# Mutating a minibinder against a DinB family protein

The target was a DinB family protein from Staphylococcus equorum.

Target sequence: MNHNEYEWIKQTRQILLDQCRDLQEDELTKVFEFGFQSIRDSLVHVAGCYHAWLGSFVLSEVSSPLITKEVIETMDIEDIQHYFNQADLYVDRVFEQFTGKIDETIEKELPWKMNSGLVRKTPQQLLIHSITHEFHHKGQIVAMLRLLGYTPENTDILGLN

Starting binder sequence: SLAAILLASFSERFIELLAERFPNDPNFVPAIQLFDRFYDNYVAANDDDDDDGDLEEILEIYYELKYGDASADDVVRRLRRILRRR

Predicted starting complex, target first:
């Protein structure tokens, strides 16, 4: 995985976020019986994966990377955009700080979870995990948009340019 | 790994296809829930388990959804069968 490939992922996500800007608040927060229940919760969870694994575990830059349920209930789509923008900065810093070492194991406890035990992962594994996590949940969000009566925009990498 | 990227892209396409084909079917949400359980189990077991047969059956289901006449009931039945491992 390199920075140019990550730029494509950011572009596909931005298509989804731009479509979500058109949603009414009750659509953004509607509860479905799959995924993370709402589009808002799903988007926050997707970005949170980057914050936790890259910002906190790999980079040690944040000790409480995840947004609480109570705070999520106050977030609008611009708050979510900001959360993703910070996630993208963590990705950039991983590429910068781990050049030549992206496959070296980091072994430590999870900074955000007491008594997690030792976790052994590489920055490369966690980049791929965060990206694949985003792809899977993007499919769920697109399904929620269709259930709300929208025709989803094409968010596949093959649909870029 | 490359396999993980391909699987995640496939999972996105699978869910989108279900939503396109069966959004009003009573088995639509159950099919998504069952597929999500398969995906979570497969990702959690991505080391050296013998998951290739399950992945092949999932690909067959996708193909029959996209090009054939598979019903939402068929998807639910086949996913349940995959998930009944002990």
């Amino acid at each position: 995985m390199n920075h140019n490939e990550y730029e494509w992922i950011k572009q596909t996500r931005q298509i989804l976020l731009d479509q979500c800007r058109d949603l009414q608040e009750d659509e953004l927060t509607k509860v479905f019986e799959f995924g993370f229940q709402s589009i808002r919760d799903s988007l926050v969870h997707v970005a949170g994966c980057y914050h936790a694994w890259l910002g906190s575990f790999v980079l040690s830059e944040v000790s409480s990377p995840l947004i609480t349920k109570e705070v999520i209930e106050t977030m609008d789509i611009e708050d979510i955009q900001h959360y993703f923008n910070q996630a993208d900065l963590y990705v950039d810093r991983v590429f910068e700080q781990f050049t030549g070492k992206i496959d070296e194991t980091i072994e430590k406890e999870l900074p955000w979870k007491m008594n997690s035990g030792l976790v052994r992962k590489t920055p490369q594994q966690l980049l791929i995990h965060s990206i694949t996590h985003e792809f899977h949940h993007k499919g769920q969000i697109v399904a929620m948009l269709r259930l709300l009566g929208y025709t989803p925009e094409n968010t596949d990498i093959l649909g870029l340019n | 790994s490359l396999a993980a990227i391909l699987l995640a892209s496939f999972s996105e396409r699978f869910i989108e296809l279900l939503a396109e084909r069966f959004p009003n079917d009573p088995n639509f949400v159950p099919a998504i829930q069952l597929f999500d359980r398969f995906y979570d189990n497969y990702v959690a077991a991505n080391d050296d388990d013998d998951d290739d047969g399950d992945l092949e059956e999932i690909l067959e289901i996708y193909y029959e959804l996209k090009y054939g006449d598979a019903s939402a009931d068929d998807v639910v039945r086949r996913l349940r069968r995959i998930l009944r491992r002990r």

All structures and outcomes described here are computed predictions, plausible but never verified by measurement.

## 1. I15V+A19M

In the binder's first helix, I15 lay against target G139 and Q140, and A19 against target A143 and R146. After I15V+A19M, the predicted interaction was essentially undisturbed, and the starting design remained the running best. Valine lost Q140 while methionine reached target L147, so a small loss may have offset a small gain.

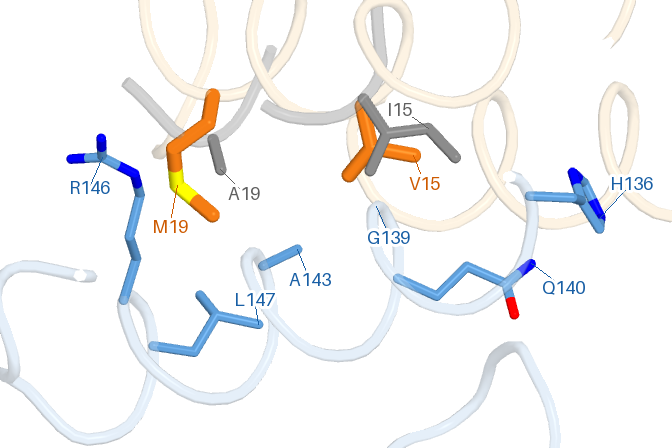
I15V+A19M near target G139, Q140, A143, R146 and L147, with old side chains gray, new ones orange and target residues blue. Throughout, dashed lines are the polar contacts of just the one model drawn; the text follows the consensus of the predictions, so the two can differ.

## 2. I5L+S11F

Earlier in that helix, I5 touched target I128 and S11 hydrogen-bonded to target H136. With I5L+S11F, the binder's modelled hold tightened greatly, and this mutant became the running best. L5 sat among different neighbours, target M1, E5, W8, I9 and L158, while F11 covered target T132 and H136. Both mutations plausibly buried more hydrophobic surface, though neither was tested alone.

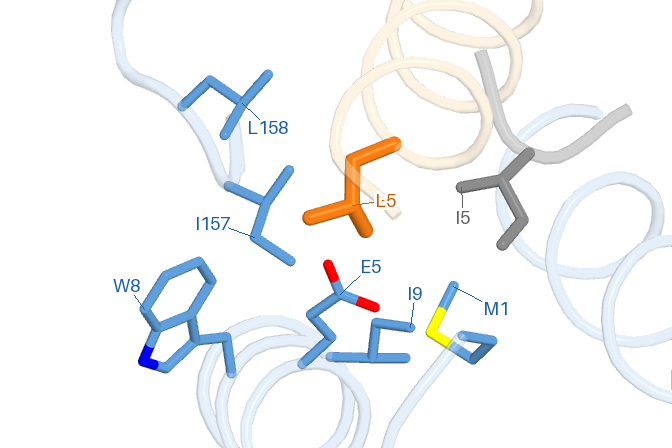
I5L among target M1, E5, W8, I9 and L158, with the old binder superposed on the new pose.

## 3. Y39T

Y39, in the binder's second helix, rested against target H136. In this model, Y39T appeared to leave the binder much worse at binding, and it was dropped. Threonine only grazed H136, and binder F11 lost target T132. The short, branched side chain probably could not span the gap that the aromatic ring had filled.

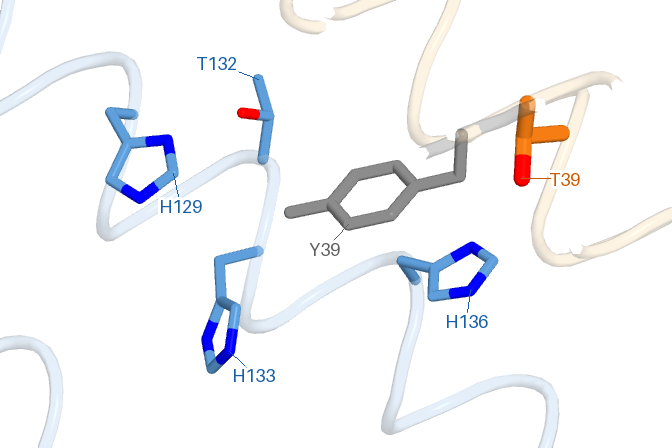
Y39T beside target H129, T132, H133 and H136.

## 4. S1A+E12M

The backbone of the binder's N-terminal S1 hydrogen-bonded to target E5. E12, in the first helix, touched target F135, formed a salt bridge with K138 and hydrogen-bonded to T155. Introducing S1A+E12M sharply lowered predicted binding, so neither was kept. A1 touched target I128, and M12 lay against target F135, K138 and D156 without either of glutamate's polar interactions. Losing those was a likely cost, although S1A may have contributed.

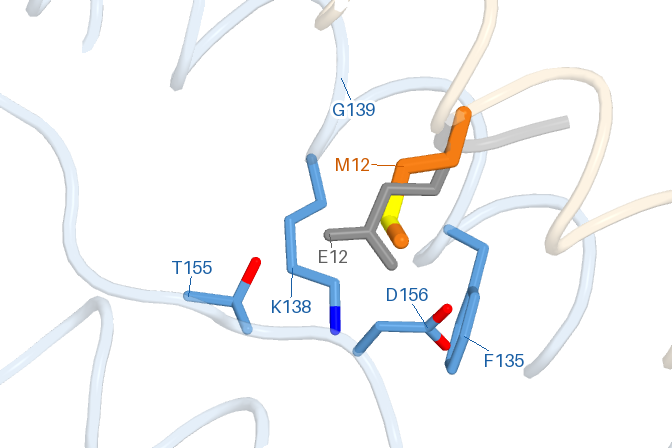
E12M beside target F135, K138, T155 and D156.

## 5. R13G+I32V

Binder R13, in the first helix, had no stable partner, while I32, in the second, touched target F34. R13G+I32V left the computed interaction about as it was, and the running best stood. Valine still reached F34, and glycine merely brushed target N161. A slightly smaller hydrophobic residue seemed sufficient against the F34 loop.

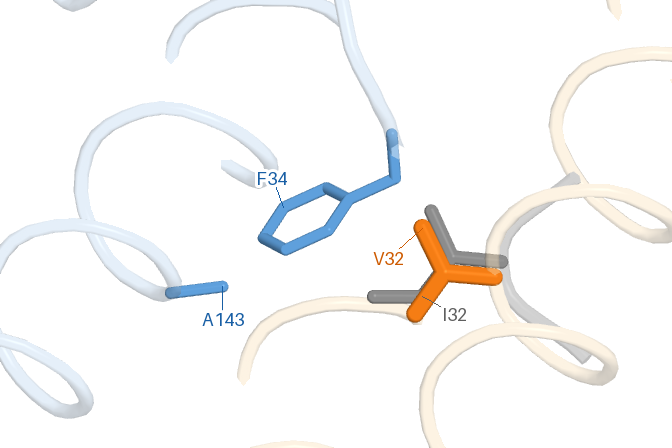
I32V beside target F34 and A143.

## 6. S9N+E12Y

In the first helix, S9 hydrogen-bonded to target D156, and E12 engaged target F135, K138 and T155. With S9N+E12Y, the predicted hold tightened, and both mutations joined the running best.

N9 kept the D156 bond, touched target F135 and I157, and hydrogen-bonded to the I157 backbone. Y12 lay across target F135, K138, T155 and D156, bonding to both side chain and backbone of T155. Binder R13 also regained a salt bridge to D156. The K138 salt bridge was thus dispensable here, perhaps because the pair combined broader packing with hydrogen bonds to the target's backbone.

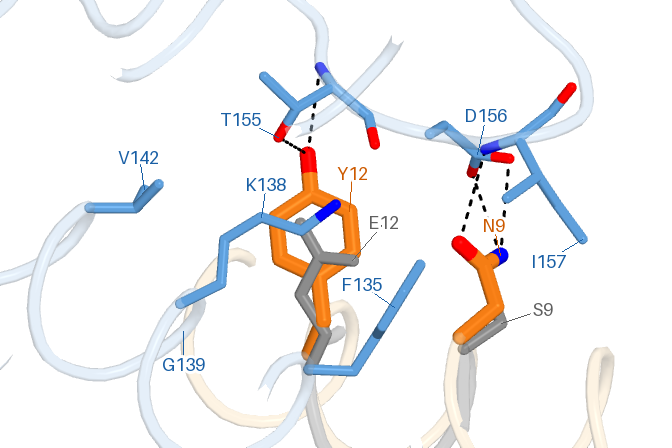
S9N+E12Y beside target F135, K138, T155, D156 and I157.

## 7. E20P

E20, late in the binder's first helix, leaned on target R146. In this model, E20P appeared to make binding worse, and it was discarded. Proline still touched R146, but neighbouring binder A19 lost target A143. Proline lacks the amide hydrogen needed for helical hydrogen bonding, so it may have distorted this turn.

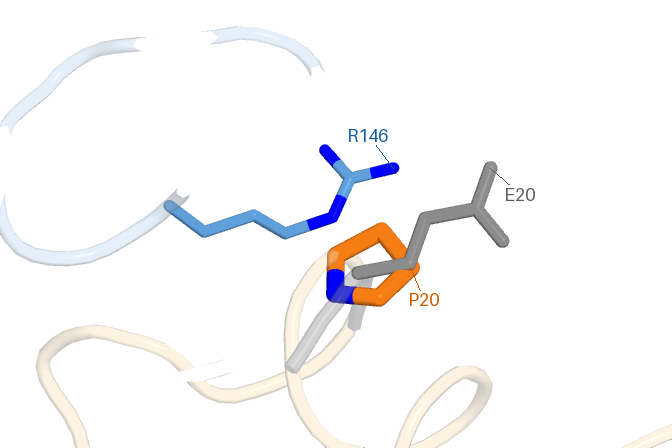
E20P beside target R146.

## 8. A8V+A19R

Both alanines faced the target from the first helix, A8 against I131, T132 and F135, and A19 against A143 and R146. Introducing A8V+A19R lowered predicted binding drastically, and the mutant was rejected. The binder could not be placed reliably, leaving no contacts to interpret. Crowding at either site, or arginine repelling target R146, could have been responsible.

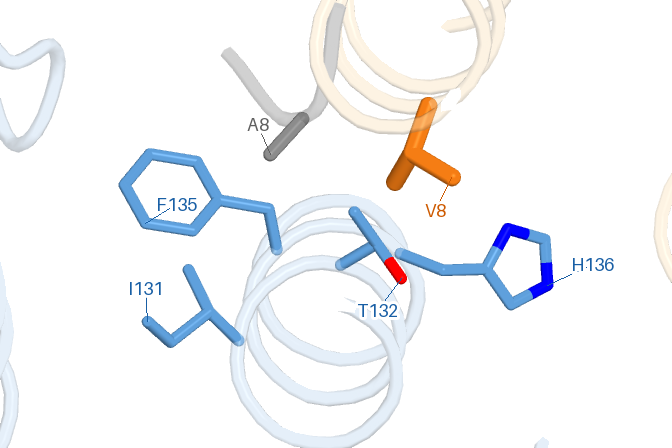
A8V with target I131, T132, F135 and H136.

## 9. A8Q

This mutant changed only binder A8, which nestled against target I131, T132 and F135. Due to A8Q, the modelled interaction was severely undermined, and alanine stayed. Glutamine kept those neighbours and even hydrogen-bonded to T132, but binder N9 lost its packing against target F135 and I157. The extra bulk probably disturbed the fit by more than a hydrogen bond could repay.

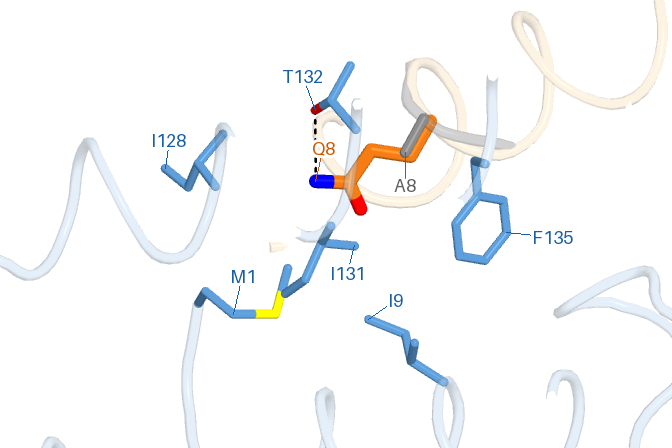
A8Q near target I128, I131, T132 and F135.

## 10. Y12V+D36E

Binder Y12 reached from target F135 and K138 to T155 and D156, while D36, in the second helix, hydrogen-bonded to target H136 and Q140. With Y12V+D36E, the predicted hold loosened greatly, and the running best stood. Valine retained F135 and K138 but lost T155 and D156. The longer E36 kept Q140 but exchanged H136 for target F34 and the G35 backbone. Either lost anchor could explain the decline.

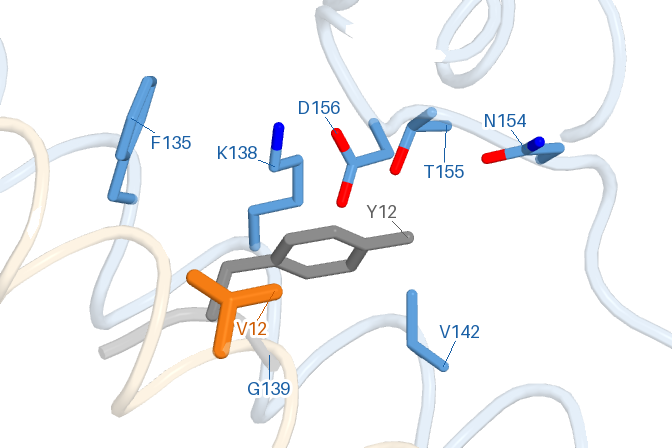
Y12V near target F135, K138, T155 and D156.

## 11. A19M+E20R

Binder A19 touched target A143 and R146, and E20 also touched R146. In this model, A19M+E20R appeared to leave the binder worse at binding, so it was set aside. Methionine again reached target L147, whereas R20 hardly met R146. Since A19M had been tolerated alongside I15V, suspicion fell on placing a positive charge beside the target's arginine.

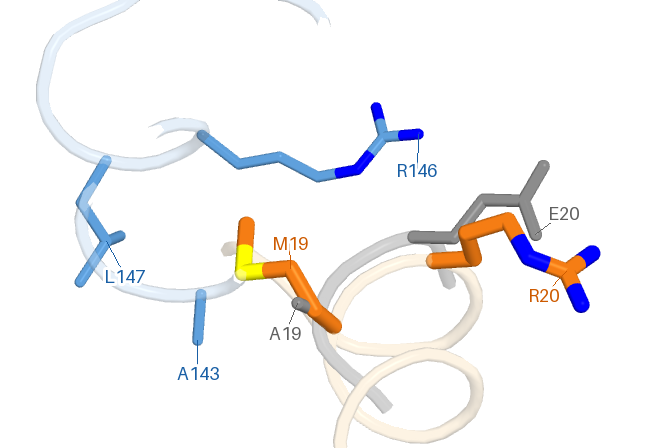
A19M+E20R beside target A143, R146 and L147.

## 12. N9G+E20V

Binder N9 engaged target F135, D156 and I157, and E20 lay against target R146. Introducing N9G+E20V lowered computed binding, and neither was retained. Glycine lost asparagine's hydrogen bonds and only skimmed F135 and D156, while valine scarcely reached R146. Both lost contacts and poorer helix-forming tendency may have mattered, but the mutations' effects could not be separated.

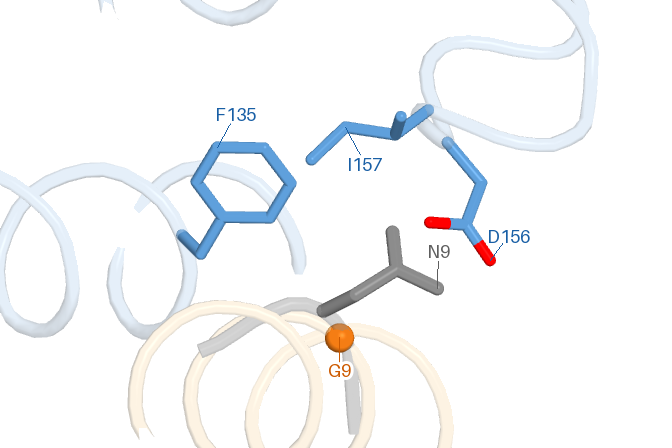
N9G beside target F135, D156 and I157.

## 13. Y39Q

In the running best, Y39 touched target T132 and H136 and hydrogen-bonded to the backbone of target H133. Due to Y39Q, the predicted interaction was undermined, and tyrosine stayed. Glutamine touched and hydrogen-bonded to H136 but gave up T132 and H133. Together with Y39T, this suggested that the site preferred a broad ring to a smaller polar group.

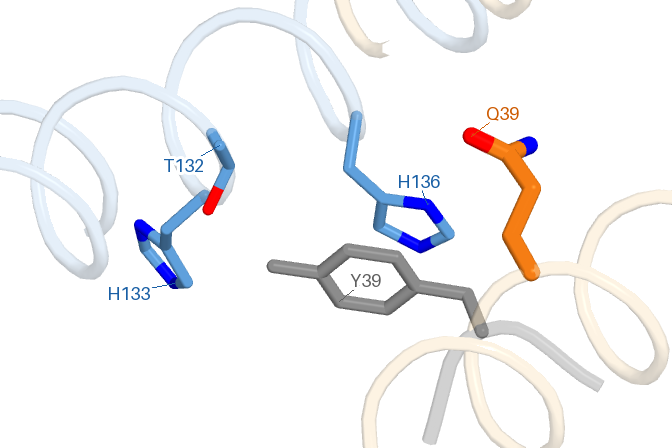
Y39Q beside target T132, H133 and H136.

## 14. A8L+D36H

Binder A8 sat against target I131, T132 and F135, and D36 bridged target H136 and Q140. With A8L+D36H, the modelled hold loosened, and the mutant was dropped. Leucine kept alanine's partners, but binder N9 lost F135, as it had with A8Q. Histidine bonded to H136 but not Q140. Crowding at position 8 and the broken bridge were both plausible causes.

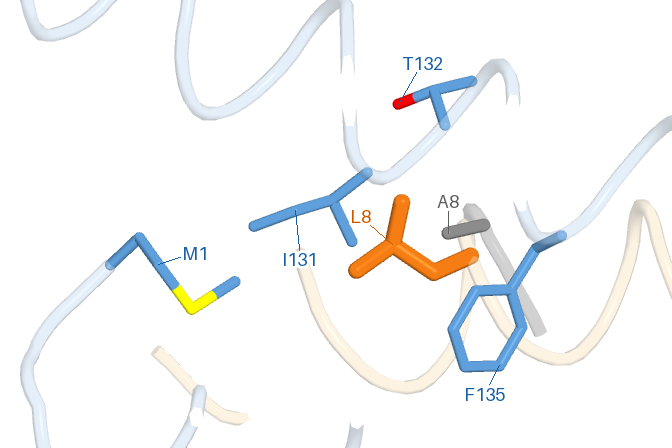
A8L near target M1, I131, T132 and F135.

## 15. F11D+D36Q

Binder F11 covered target T132 and H136, while D36 bonded to that same histidine and to target Q140. In this model, F11D+D36Q appeared to make binding far worse, and the running best stood. D11 hydrogen-bonded to H136 but lost T132. Q36, like E36 earlier, bonded to Q140 and the target's G35 backbone, abandoning H136. Removing aromatic cover and aspartate's bond together probably left the histidine poorly accommodated.

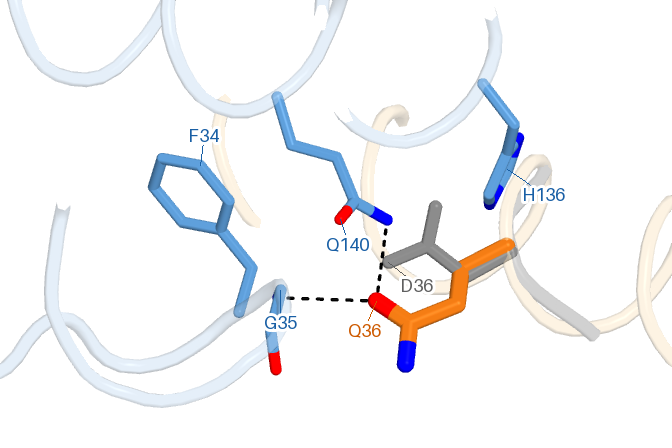
D36Q beside target F34, G35, H136 and Q140.

## 16. E16N

E16, in the binder's first helix, rested on target V142. Introducing E16N raised predicted binding, and this mutant became the running best. Asparagine touched the same valine. Elsewhere, binder F28 gained target A143, while binder V29 lost target E33 and Y39 lost its bond to target H133. These contacts did not clearly explain the gain, though a shorter, neutral residue may have better suited a hydrophobic neighbour.

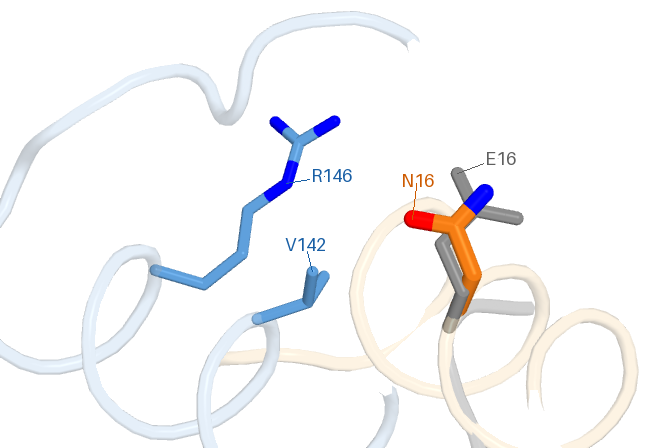
E16N beside target V142 and R146.

## 17. A19G

The methyl group of binder A19 faced target A143 and R146. After A19G, the computed interaction was largely undisturbed, and the running best kept alanine. Glycine lost A143 and only brushed R146, while binder D36 gained packing against target H136 and Q140. The methyl apparently contributed little.

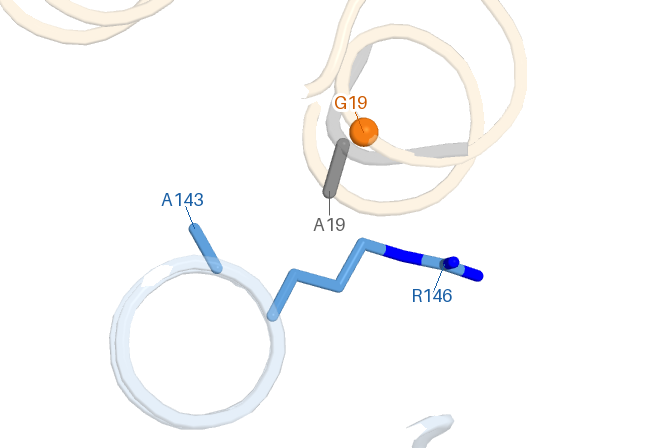
A19G beside target A143 and R146.

## 18. E20P

With N16 in place, binder E20 made only glancing contact with target R146. With E20P in this background, the predicted hold loosened greatly, and glutamate was retained. Proline lay against R146, yet binder F28 lost target A143, F11 lost target T132, and L2 lost its backbone bond to target E5. Such scattered losses again suggested a disturbed helix.

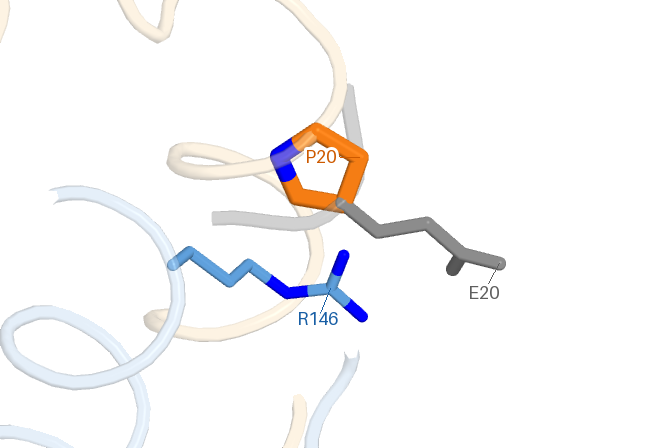
E20P next to target R146.

## What the predictions favored

The best design overall was mutant 16, carrying I5L+S9N+S11F+E12Y+E16N. It was predicted to bind far better than the starting design, and its interface was modelled with confidence.

Final binder sequence: SLAALLLANFFYRFINLLAERFPNDPNFVPAIQLFDRFYDNYVAANDDDDDDGDLEEILEIYYELKYGDASADDVVRRLRRILRRR

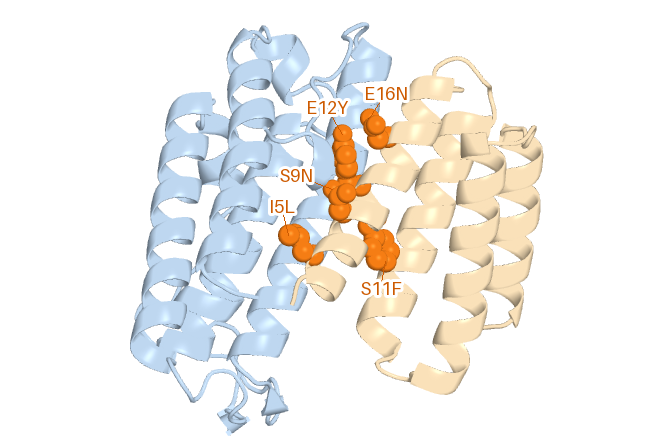
The whole final complex, with the target pale blue, the binder pale orange and side chains that differ from the start as orange spheres.

The binder's first helix carried most of the interface. The predictions favored leucine at position 5 against target W8 and I9, a small alanine at 8, and an aromatic ring at 11 over target T132 and H136. Asparagine at 9 and tyrosine at 12 combined packing with hydrogen bonds to target T155, D156 and I157. The mutations at 5 and 11, like those at 9 and 12, earned their credit as pairs, whereas neutral asparagine at 16, against target V142, helped by itself.

On the second helix, the predictions favored tyrosine at 39 against target H136 and, judging from paired mutations, a short aspartate at 36 bridging target H136 and Q140. Binder positions 13, 15, 19 and 32 tolerated at least some change.

The changes to avoid, by these predictions, were extra bulk at binder position 8, proline at 20 and loss of the ring at 39. Paired mutations also argued against arginine at 20, aspartate at 11, and side chains at 9, 12 or 36 that gave up those positions' hydrogen bonds.